Client: My target is the DnaA N-terminal domain-containing protein from Orientia tsutsugamushi. The site is mostly helical and mixes greasy side chains with polar and charged ones. How can a minibinder cover the former without burying the latter unpaired?

The target sequence is MRYELCIATILNSYKLYHLMNQNKLLIAQRSIKKVVQQQISDEDYLSELSKELGSNSILFKVRKYILQHYKYEQVIDKIWFSELENVNEDNVNKKIFIKALTSFEDSYIKSNYKPILEHAFEAQGFSFELVKFIAS

The starting binder, 63 residues long, is SQKEAIETIKTFLKNPKNAKYAKIILTEVLGPDQTAEAQKYFDAGDYQKANESFVKVLDELGQ

Predicted structure:
């Protein structure tokens, strides 16, 4: 009886480990594809982002700030920030609602990059919120 | 799929010139403990062995 519960706990931990590794490998694959497509100077990279997002986009300004002020590699932006989507802007409360591509990335960004994103948004005069993933 | 992801990463690792980006991506995503051996070869300028070490990590993850 105790052995069955212990085995089930070990198997669930093993399943979670493999699911996390699968997510990590898929993110690495996506990031590699973006690197293969584009290996350019920071200035040219930011020029392309400005065209894609718009030079007045708060999300563009935040990603630019992180790259230039915190001196992050372009590849870090490609891994974690390039799939962030602006889903709503509250200009009365100066708050931007963004969404990560997956719940795994949402959790990772919250755990590892939230203070940097907070500071970068604040530098643009805004706060932000990562919107929750809702099952439909 | 995981298998397709591993093959894409392995193809990228065939070129020693990609070792810098492979190091950054795999260390960021997998963690520095997983890439420590490859980082030692990379720091020594042995990009071929760095990439071979990355492949070993991928093989272990794919089991």
């Amino acid at each position: 009886m105790r052995y069955e519960l212990c085995i089930a706990t070990i198997l669930n931990s093993y399943k979670l480990y493999h699911l996390m590794n699968q997510n990590k490998l898929l993110i690495a694959q996506r990031s590699i594809k973006k690197v293969v497509q584009q290996q350019i100077s920071d200035e040219d990279y930011l020029s392309e982002l400005s065209k894609e997002l718009g030079s007045n986009s708060i999300l563009f300004k935040v990603r630019k700030y992180i790259l230039q002020h915190y001196k992050y590699e372009q590849v870090i932006d490609k891994i974690w920030f390039s799939e962030l989507e602006n889903v709503n802007e509250d200009n009365v409360n100066k708050k931007i609602f963004i969404k990560a591509l997956t719940s795994f990335e949402d959790s990772y960004i919250k755990s590892n990059y939230k203070p940097i994103l907070e500071h970068a948004f604040e530098a643009q005069g805004f706060s932000f919120e990562l919107v929750k993933f809702i099952a439909s | 799929s995981q298998k397709e992801a591993i093959e894409t990463i392995k193809t990228f690792l065939k070129n020693p010139k990609n070792a810098k980006y492979a190091k950054i991506i795999l260390t960021e995503v997998l963690g520095p403990d997983q890439t420590a051996e490859a980082q030692k070869y990379f720091d020594a300028g042995d990009y071929q062995k760095a990439n071979e070490s990355f492949v070993k990590v991928l093989d272990e993850l794919g089991q």

Consultant: The starting binder lays helices 1 and 2 across the target's Leu25, Ile32 and Val35, with helix 4 at the edge. All structures and binding effects here are model predictions, not laboratory measurements. Each round is compared with the parent sequence, the best design so far.

Client: What does Glu60Arg do in the binder?

Consultant: Predicted affinity is essentially unchanged, so the parent sequence stays. Neither side chain makes lasting contact with the target from this spot on helix 4, which may be why reversing the charge matters so little.

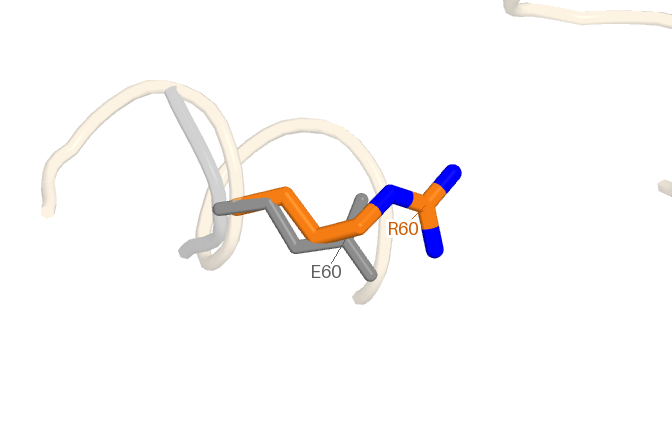
Glu60Arg, with no target residue near enough to draw; close-ups show old side chains in gray, new ones in orange and target residues in blue. Throughout, dashed lines are the polar contacts of just the one model drawn; the text counts only contacts that most of the models share.

Client: And Leu30Phe?

Consultant: It is more likely to bind, by the model, and is carried forward. On helix 2, leucine meets only the target's Lys24, while phenylalanine also reaches Leu25. The broader ring probably covers more nonpolar surface.

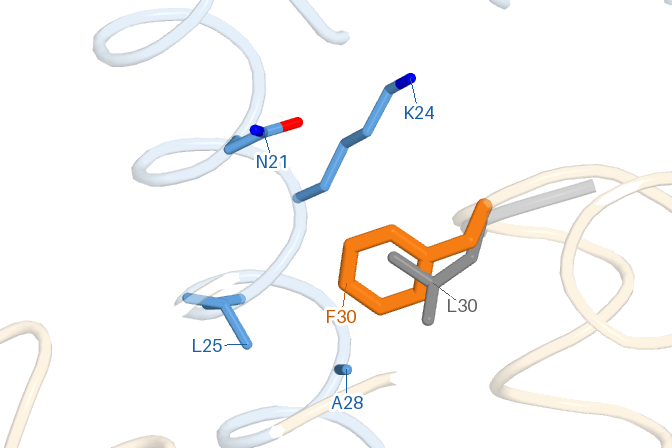
Leu30Phe beside the target's Asn21, Lys24, Leu25 and Ala28.

Client: How about Ala5Leu with Val29Ala?

Consultant: The pair is computed to be strongly unfavorable and is dropped. In the parent sequence, Ala5 on helix 1 rests against the target's Leu25 and Gln29, and Val29 on helix 2 against Lys24. The variant has no reliable placement. Crowding at 5 or lost coverage at 29 could be responsible.

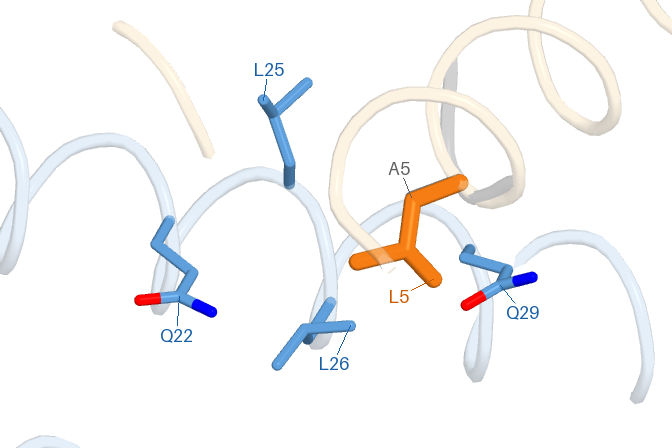
Ala5Leu, laid onto the earlier pose, near the target's Gln22, Leu25, Leu26 and Gln29.

Client: What happens with Glu28Lys?

Consultant: Predicted affinity is far lower, so glutamate stays. Glu28 on helix 2 lies against the target's Ile76, Ile79 and Trp80, with hydrogen bonds to Trp80 and Tyr113. Lysine loses those bonds and instead bonds to the target's Ser31 and Ile79 backbone, while the binder's Lys20 loses its salt bridge to the target's Glu73. The likely problem is that tryptophan and tyrosine can donate hydrogen bonds to a carboxylate, whereas charged lysine cannot accept them.

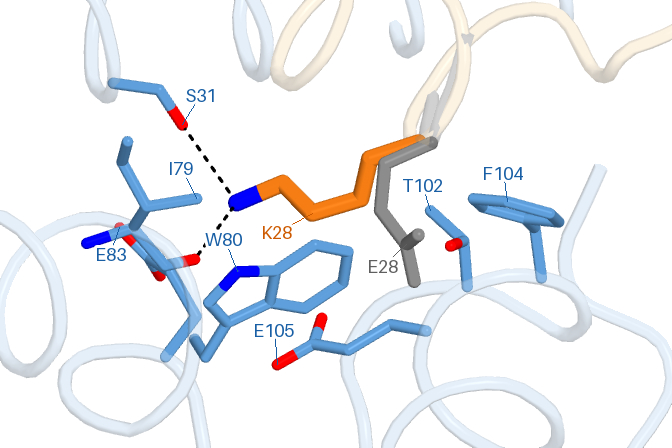
Glu28Lys, with the old binder laid onto the new pose, near the target's Ser31, Ile79, Trp80 and Glu105.

Client: What about Tyr21Ile, Ile24Gln and Phe54Tyr together?

Consultant: This variant outperforms in silico and becomes the parent sequence. On helix 2, Ile21 keeps tyrosine's contact with the target's Val35 but not Val75. Gln24 stays against the target's Val75, leaves Ile76 and hydrogen-bonds to Glu73, where an amide plausibly suits better than a hydrocarbon. Position 54 on helix 4 stays off the interface. No single mutation can take the credit.

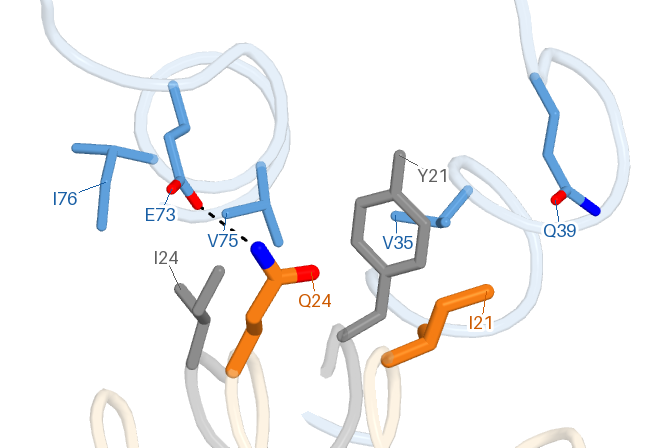
Ile24Gln and Tyr21Ile with the target's Val35, Gln39, Glu73, Val75 and Ile76.

Client: And Ile25Val with Ala44Ser?

Consultant: Predicted affinity is higher, and both are kept. Valine, on helix 2, holds the target's Ala28, Ser31 and Ile32 but lets go of Val35 and Val75. The binder's Val29 now reaches the target's Ile27 and Ala28, and Phe30 also reaches Ala28, although Gln24 loses its hydrogen bond. A shorter side chain may let the helix settle closer, but Ser44, away from the interface on helix 3, could also contribute.

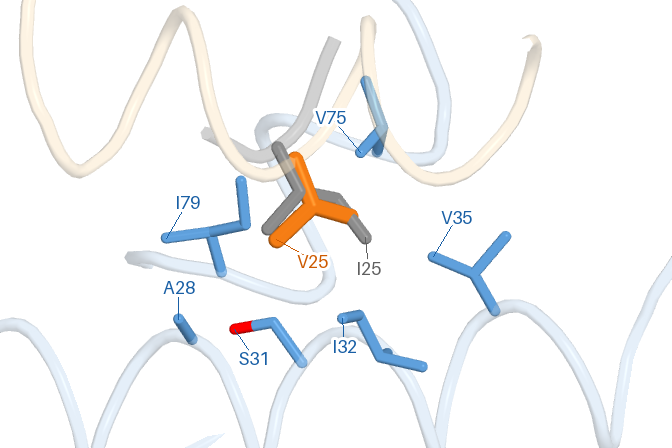
Ile25Val among the target's Ala28, Ser31, Ile32, Val35, Val75 and Ile79.

Client: How does Leu58Tyr fare?

Consultant: It underperforms badly in silico and is set aside. Leu58 on helix 4 only grazes the target's Leu25, and tyrosine has no stable contact. Yet the binder's Val29, Phe30 and Leu61 lose the target's Ile27, Ala28 and Leu25, respectively. Perhaps the bulky ring disturbs how the binder's helices fit together.

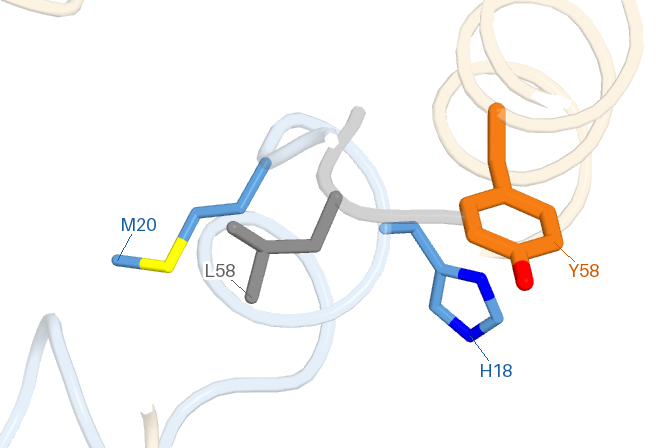
Leu58Tyr, with the old binder laid onto the new pose, near the target's His18 and Met20.

Client: What of Ile9Tyr plus Ile21Met?

Consultant: That design is much less likely to bind, by the model, so both isoleucines remain. Ile9 on helix 1 nestles among the target's Ala28, Gln29 and Ile32, and Ile21 meets Val35. The variant's position on the target is too uncertain to read contacts. Tyrosine may be too large for that niche, but methionine's share is unknown.

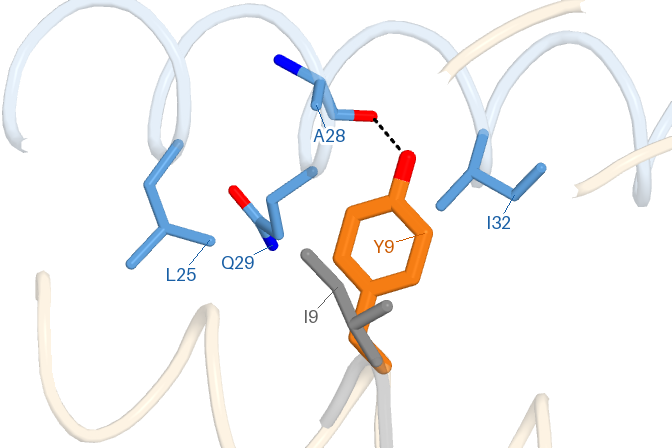
Ile9Tyr with the target's Leu25, Ala28, Gln29 and Ile32.

Client: And Gln2Ala with Glu28Arg?

Consultant: Predicted affinity drops steeply, and neither is kept. Gln2 on helix 1 leans on the target's Leu25, which alanine only brushes. Arg28 forms a salt bridge with the target's Glu105 but gives up glutamate's hydrogen bonds to Trp80 and Tyr113, and the binder's Val25 slips off the target's Ile32. The rearrangement resembles the one with lysine.

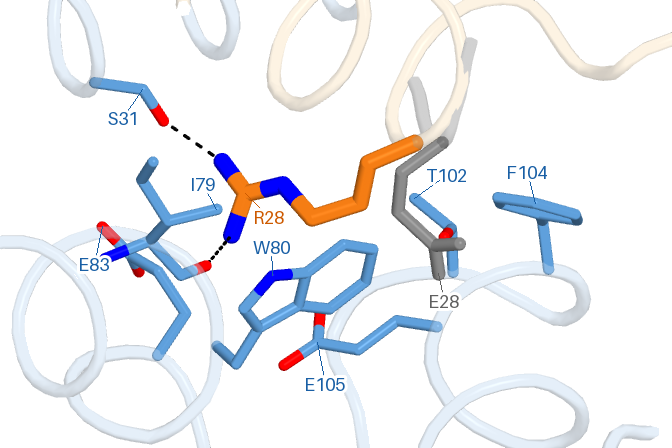
Glu28Arg, with the old binder laid onto the new pose, near the target's Ser31, Trp80 and Glu105.

Client: What does Val25Leu with Glu28Asn give?

Consultant: A far lower predicted affinity, leaving the parent sequence in place. The model cannot dock this variant with any certainty. Leucine may crowd valine's spot by the target's Ala28, Ser31 and Ile32, while asparagine, shorter than glutamate and neutral, may fall short of Trp80 and Tyr113.

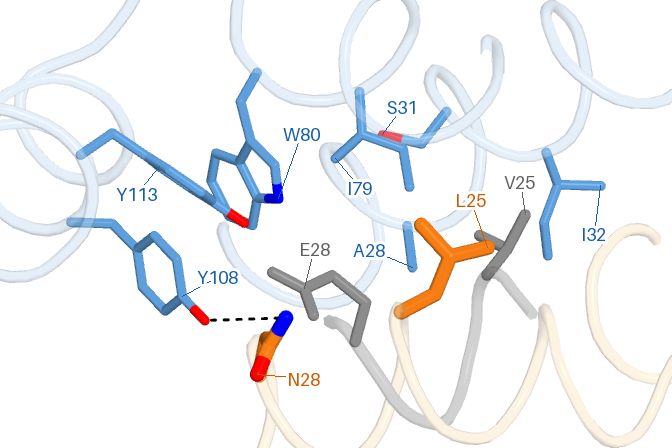
Val25Leu and Glu28Asn with the target's Ala28, Ser31, Ile32, Trp80 and Tyr113.

Client: How about Phe12Trp and Gln24Phe?

Consultant: Together they are computed to be highly unfavorable and are discarded. On helix 1, Phe12 covers the target's Ile32 and Val36, whereas tryptophan keeps Ile32 but trades Val36 for Gln29 and Lys33. Phe24 adds the target's Ile76 to Val75. Meanwhile the binder's Ile9 and Phe30 lose the target's Ala28, suggesting that the added bulk displaces the helices.

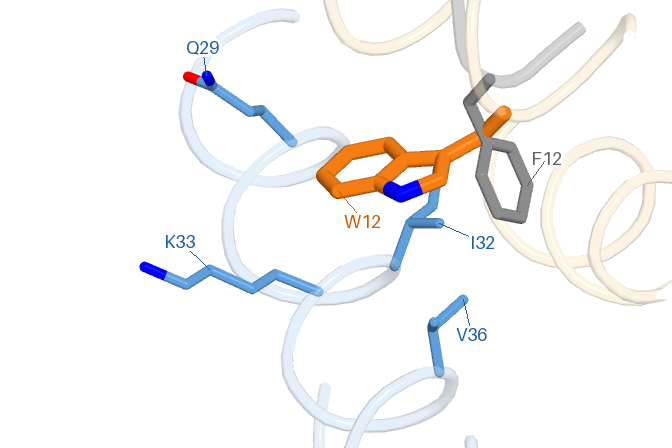
Phe12Trp with the target's Gln29, Ile32, Lys33 and Val36.

Client: What if Ile21Tyr restores the starting residue?

Consultant: The design is far less likely to bind, by the model, so isoleucine stays. Tyrosine keeps the target's Val35 and adds a hydrogen bond to Gln39, but the binder's Val29 and Phe30 both lose the target's Ala28. This isolates a preference for isoleucine in the present background, possibly because it lets helix 2 lie closer.

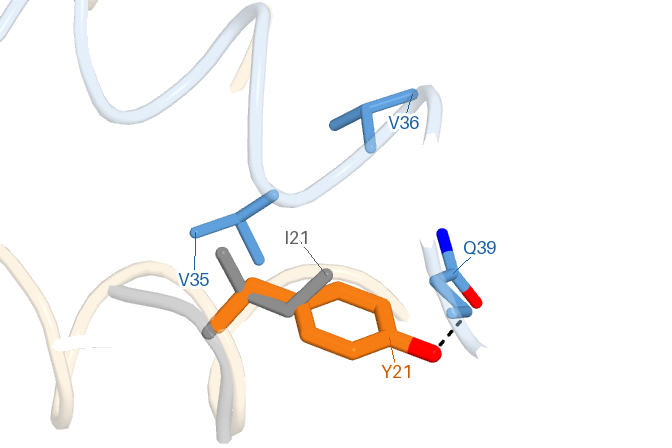
Ile21Tyr beside the target's Val35, Val36 and Gln39.

Client: And Ser1Ile, Gln2Leu and Glu28Tyr?

Consultant: The trio underperforms in silico and is not adopted. At the binder's N-terminus, Ile1 contacts the target's Leu26 more fully than serine does, and Leu2 adds Gln22 to Leu25. Tyr28 lies against the target's Val75 and Ile76 without glutamate's hydrogen bonds. The extra nonpolar contact may not repay that loss, though the effects cannot be separated.

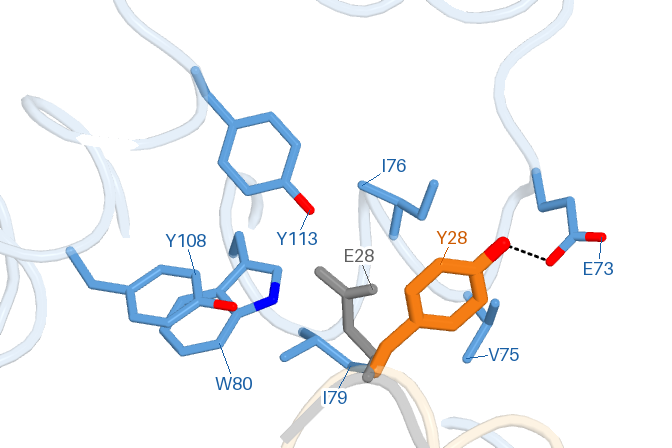
Glu28Tyr with the target's Val75, Ile76, Trp80 and Tyr113.

Client: What does Glu28Arg do alone?

Consultant: It is computed to be very unfavorable, so Glu28 remains. Arginine again bonds to the target's Ser31 and Ile79 backbone and pairs with Glu105, abandoning the hydrogen bonds to Trp80 and Tyr113. This mutation is therefore enough for a large predicted loss without Gln2Ala, despite the new salt bridge.

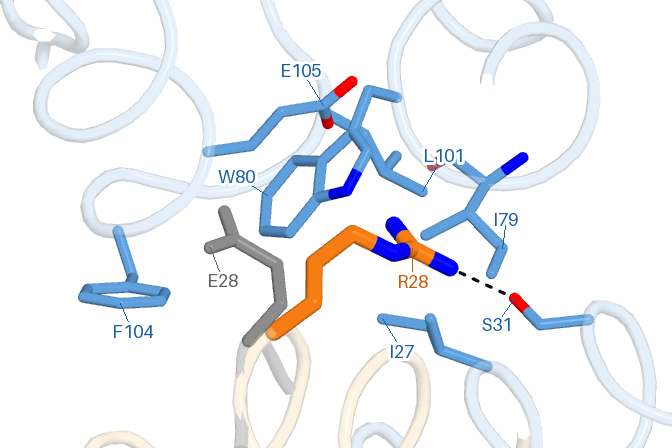
Glu28Arg, with the old binder laid onto the new pose, near the target's Ser31, Ile79, Trp80 and Glu105.

Client: How do Val25Met and Leu61Gln fare?

Consultant: Predicted affinity is much lower, and both are dropped. Methionine keeps the target's Ile32 but swaps Ala28 and Ser31 for Val75 and Ile79, and the binder's Val29 loses much of its contact. On helix 4, Leu61 rests on the target's Asn21 and Leu25, while glutamine merely skims His18. Either change could loosen the nonpolar fit.

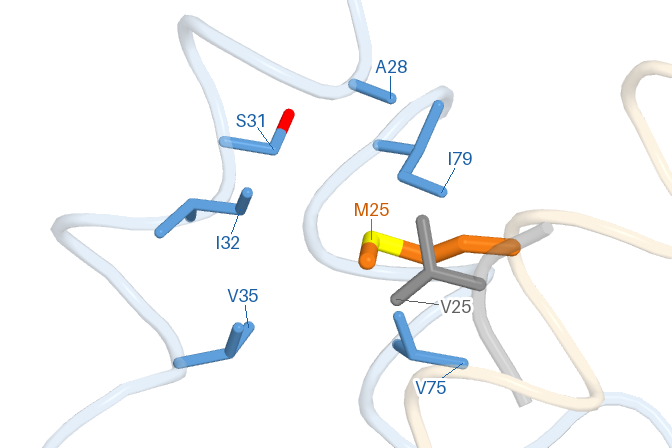
Val25Met among the target's Ala28, Ser31, Ile32, Val75 and Ile79.

Client: What about Ile6Tyr, Thr8Gln and Ile21Met?

Consultant: This combination is less likely to bind, by the model, and the parent sequence holds. On helix 1, Tyr6 loses isoleucine's contact with the target's Leu25, and Gln8 keeps threonine's hydrogen bond to Gln29 but not its close packing. Met21 extends beyond the target's Val35 to Val36 and Gln39. Uncovering Leu25 may be part of the cost.

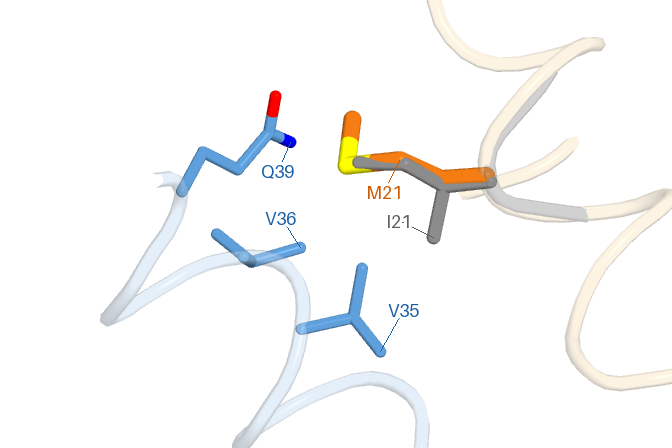
Ile21Met beside the target's Val35, Val36 and Gln39.

Client: And Glu60Leu?

Consultant: Predicted affinity stays about level, so it is not taken up. Glutamate has only a glancing contact with the target's Tyr17, and leucine has no persistent one. As with arginine, the position seems too peripheral to matter.

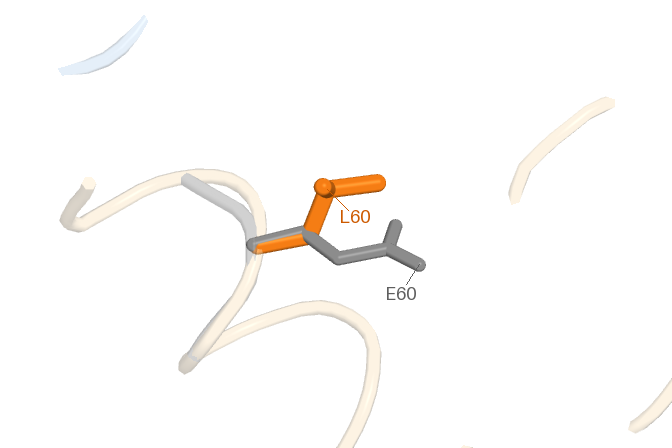
Glu60Leu, with no target residue near enough to draw.

Client: Which design comes out best overall?

Consultant: The one carrying Tyr21Ile, Ile24Gln, Ile25Val, Leu30Phe, Ala44Ser and Phe54Tyr. It far outperforms the start in silico, with a confidently modelled interface.

Its sequence is SQKEAIETIKTFLKNPKNAKIAKQVLTEVFGPDQTAEAQKYFDSGDYQKANESYVKVLDELGQ

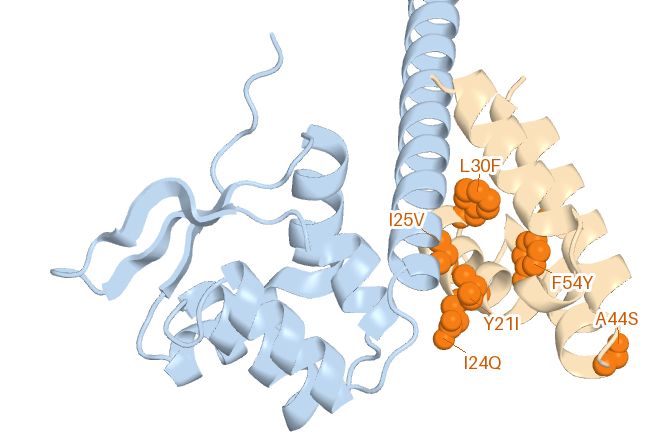
The final complex, with the target pale blue, the binder pale orange and side chains that differ from the start as orange spheres.

Client: So what does this target want from a binder?

Consultant: The predictions favor a close nonpolar fit around a polar anchor. That anchor is the binder's Glu28, accepting hydrogen bonds from the target's Trp80 and Tyr113. Along helix 2, they favor compact, branched residues at 21, 25 and 29, covering the target's surface from Lys24 to Val35, and phenylalanine at 30 over Lys24, Leu25 and Ala28.

The binder's Ala5, Ile6 and Leu61 cover the target's Leu25, Ile9 and Phe12 cover Ile32, and Thr8 hydrogen-bonds to Gln29. These positions, like 24, 25 and 29, change only alongside others, so their individual preferences are less certain. Position 60 tolerates both substitutions tried.

The predictions argue against positive charge at 28, against tyrosine at 21 or 58 and, more tentatively, against added bulk at 5, 9, 12 or 25. A new hydrogen bond or salt bridge does not appear to be worth unseating helix 2.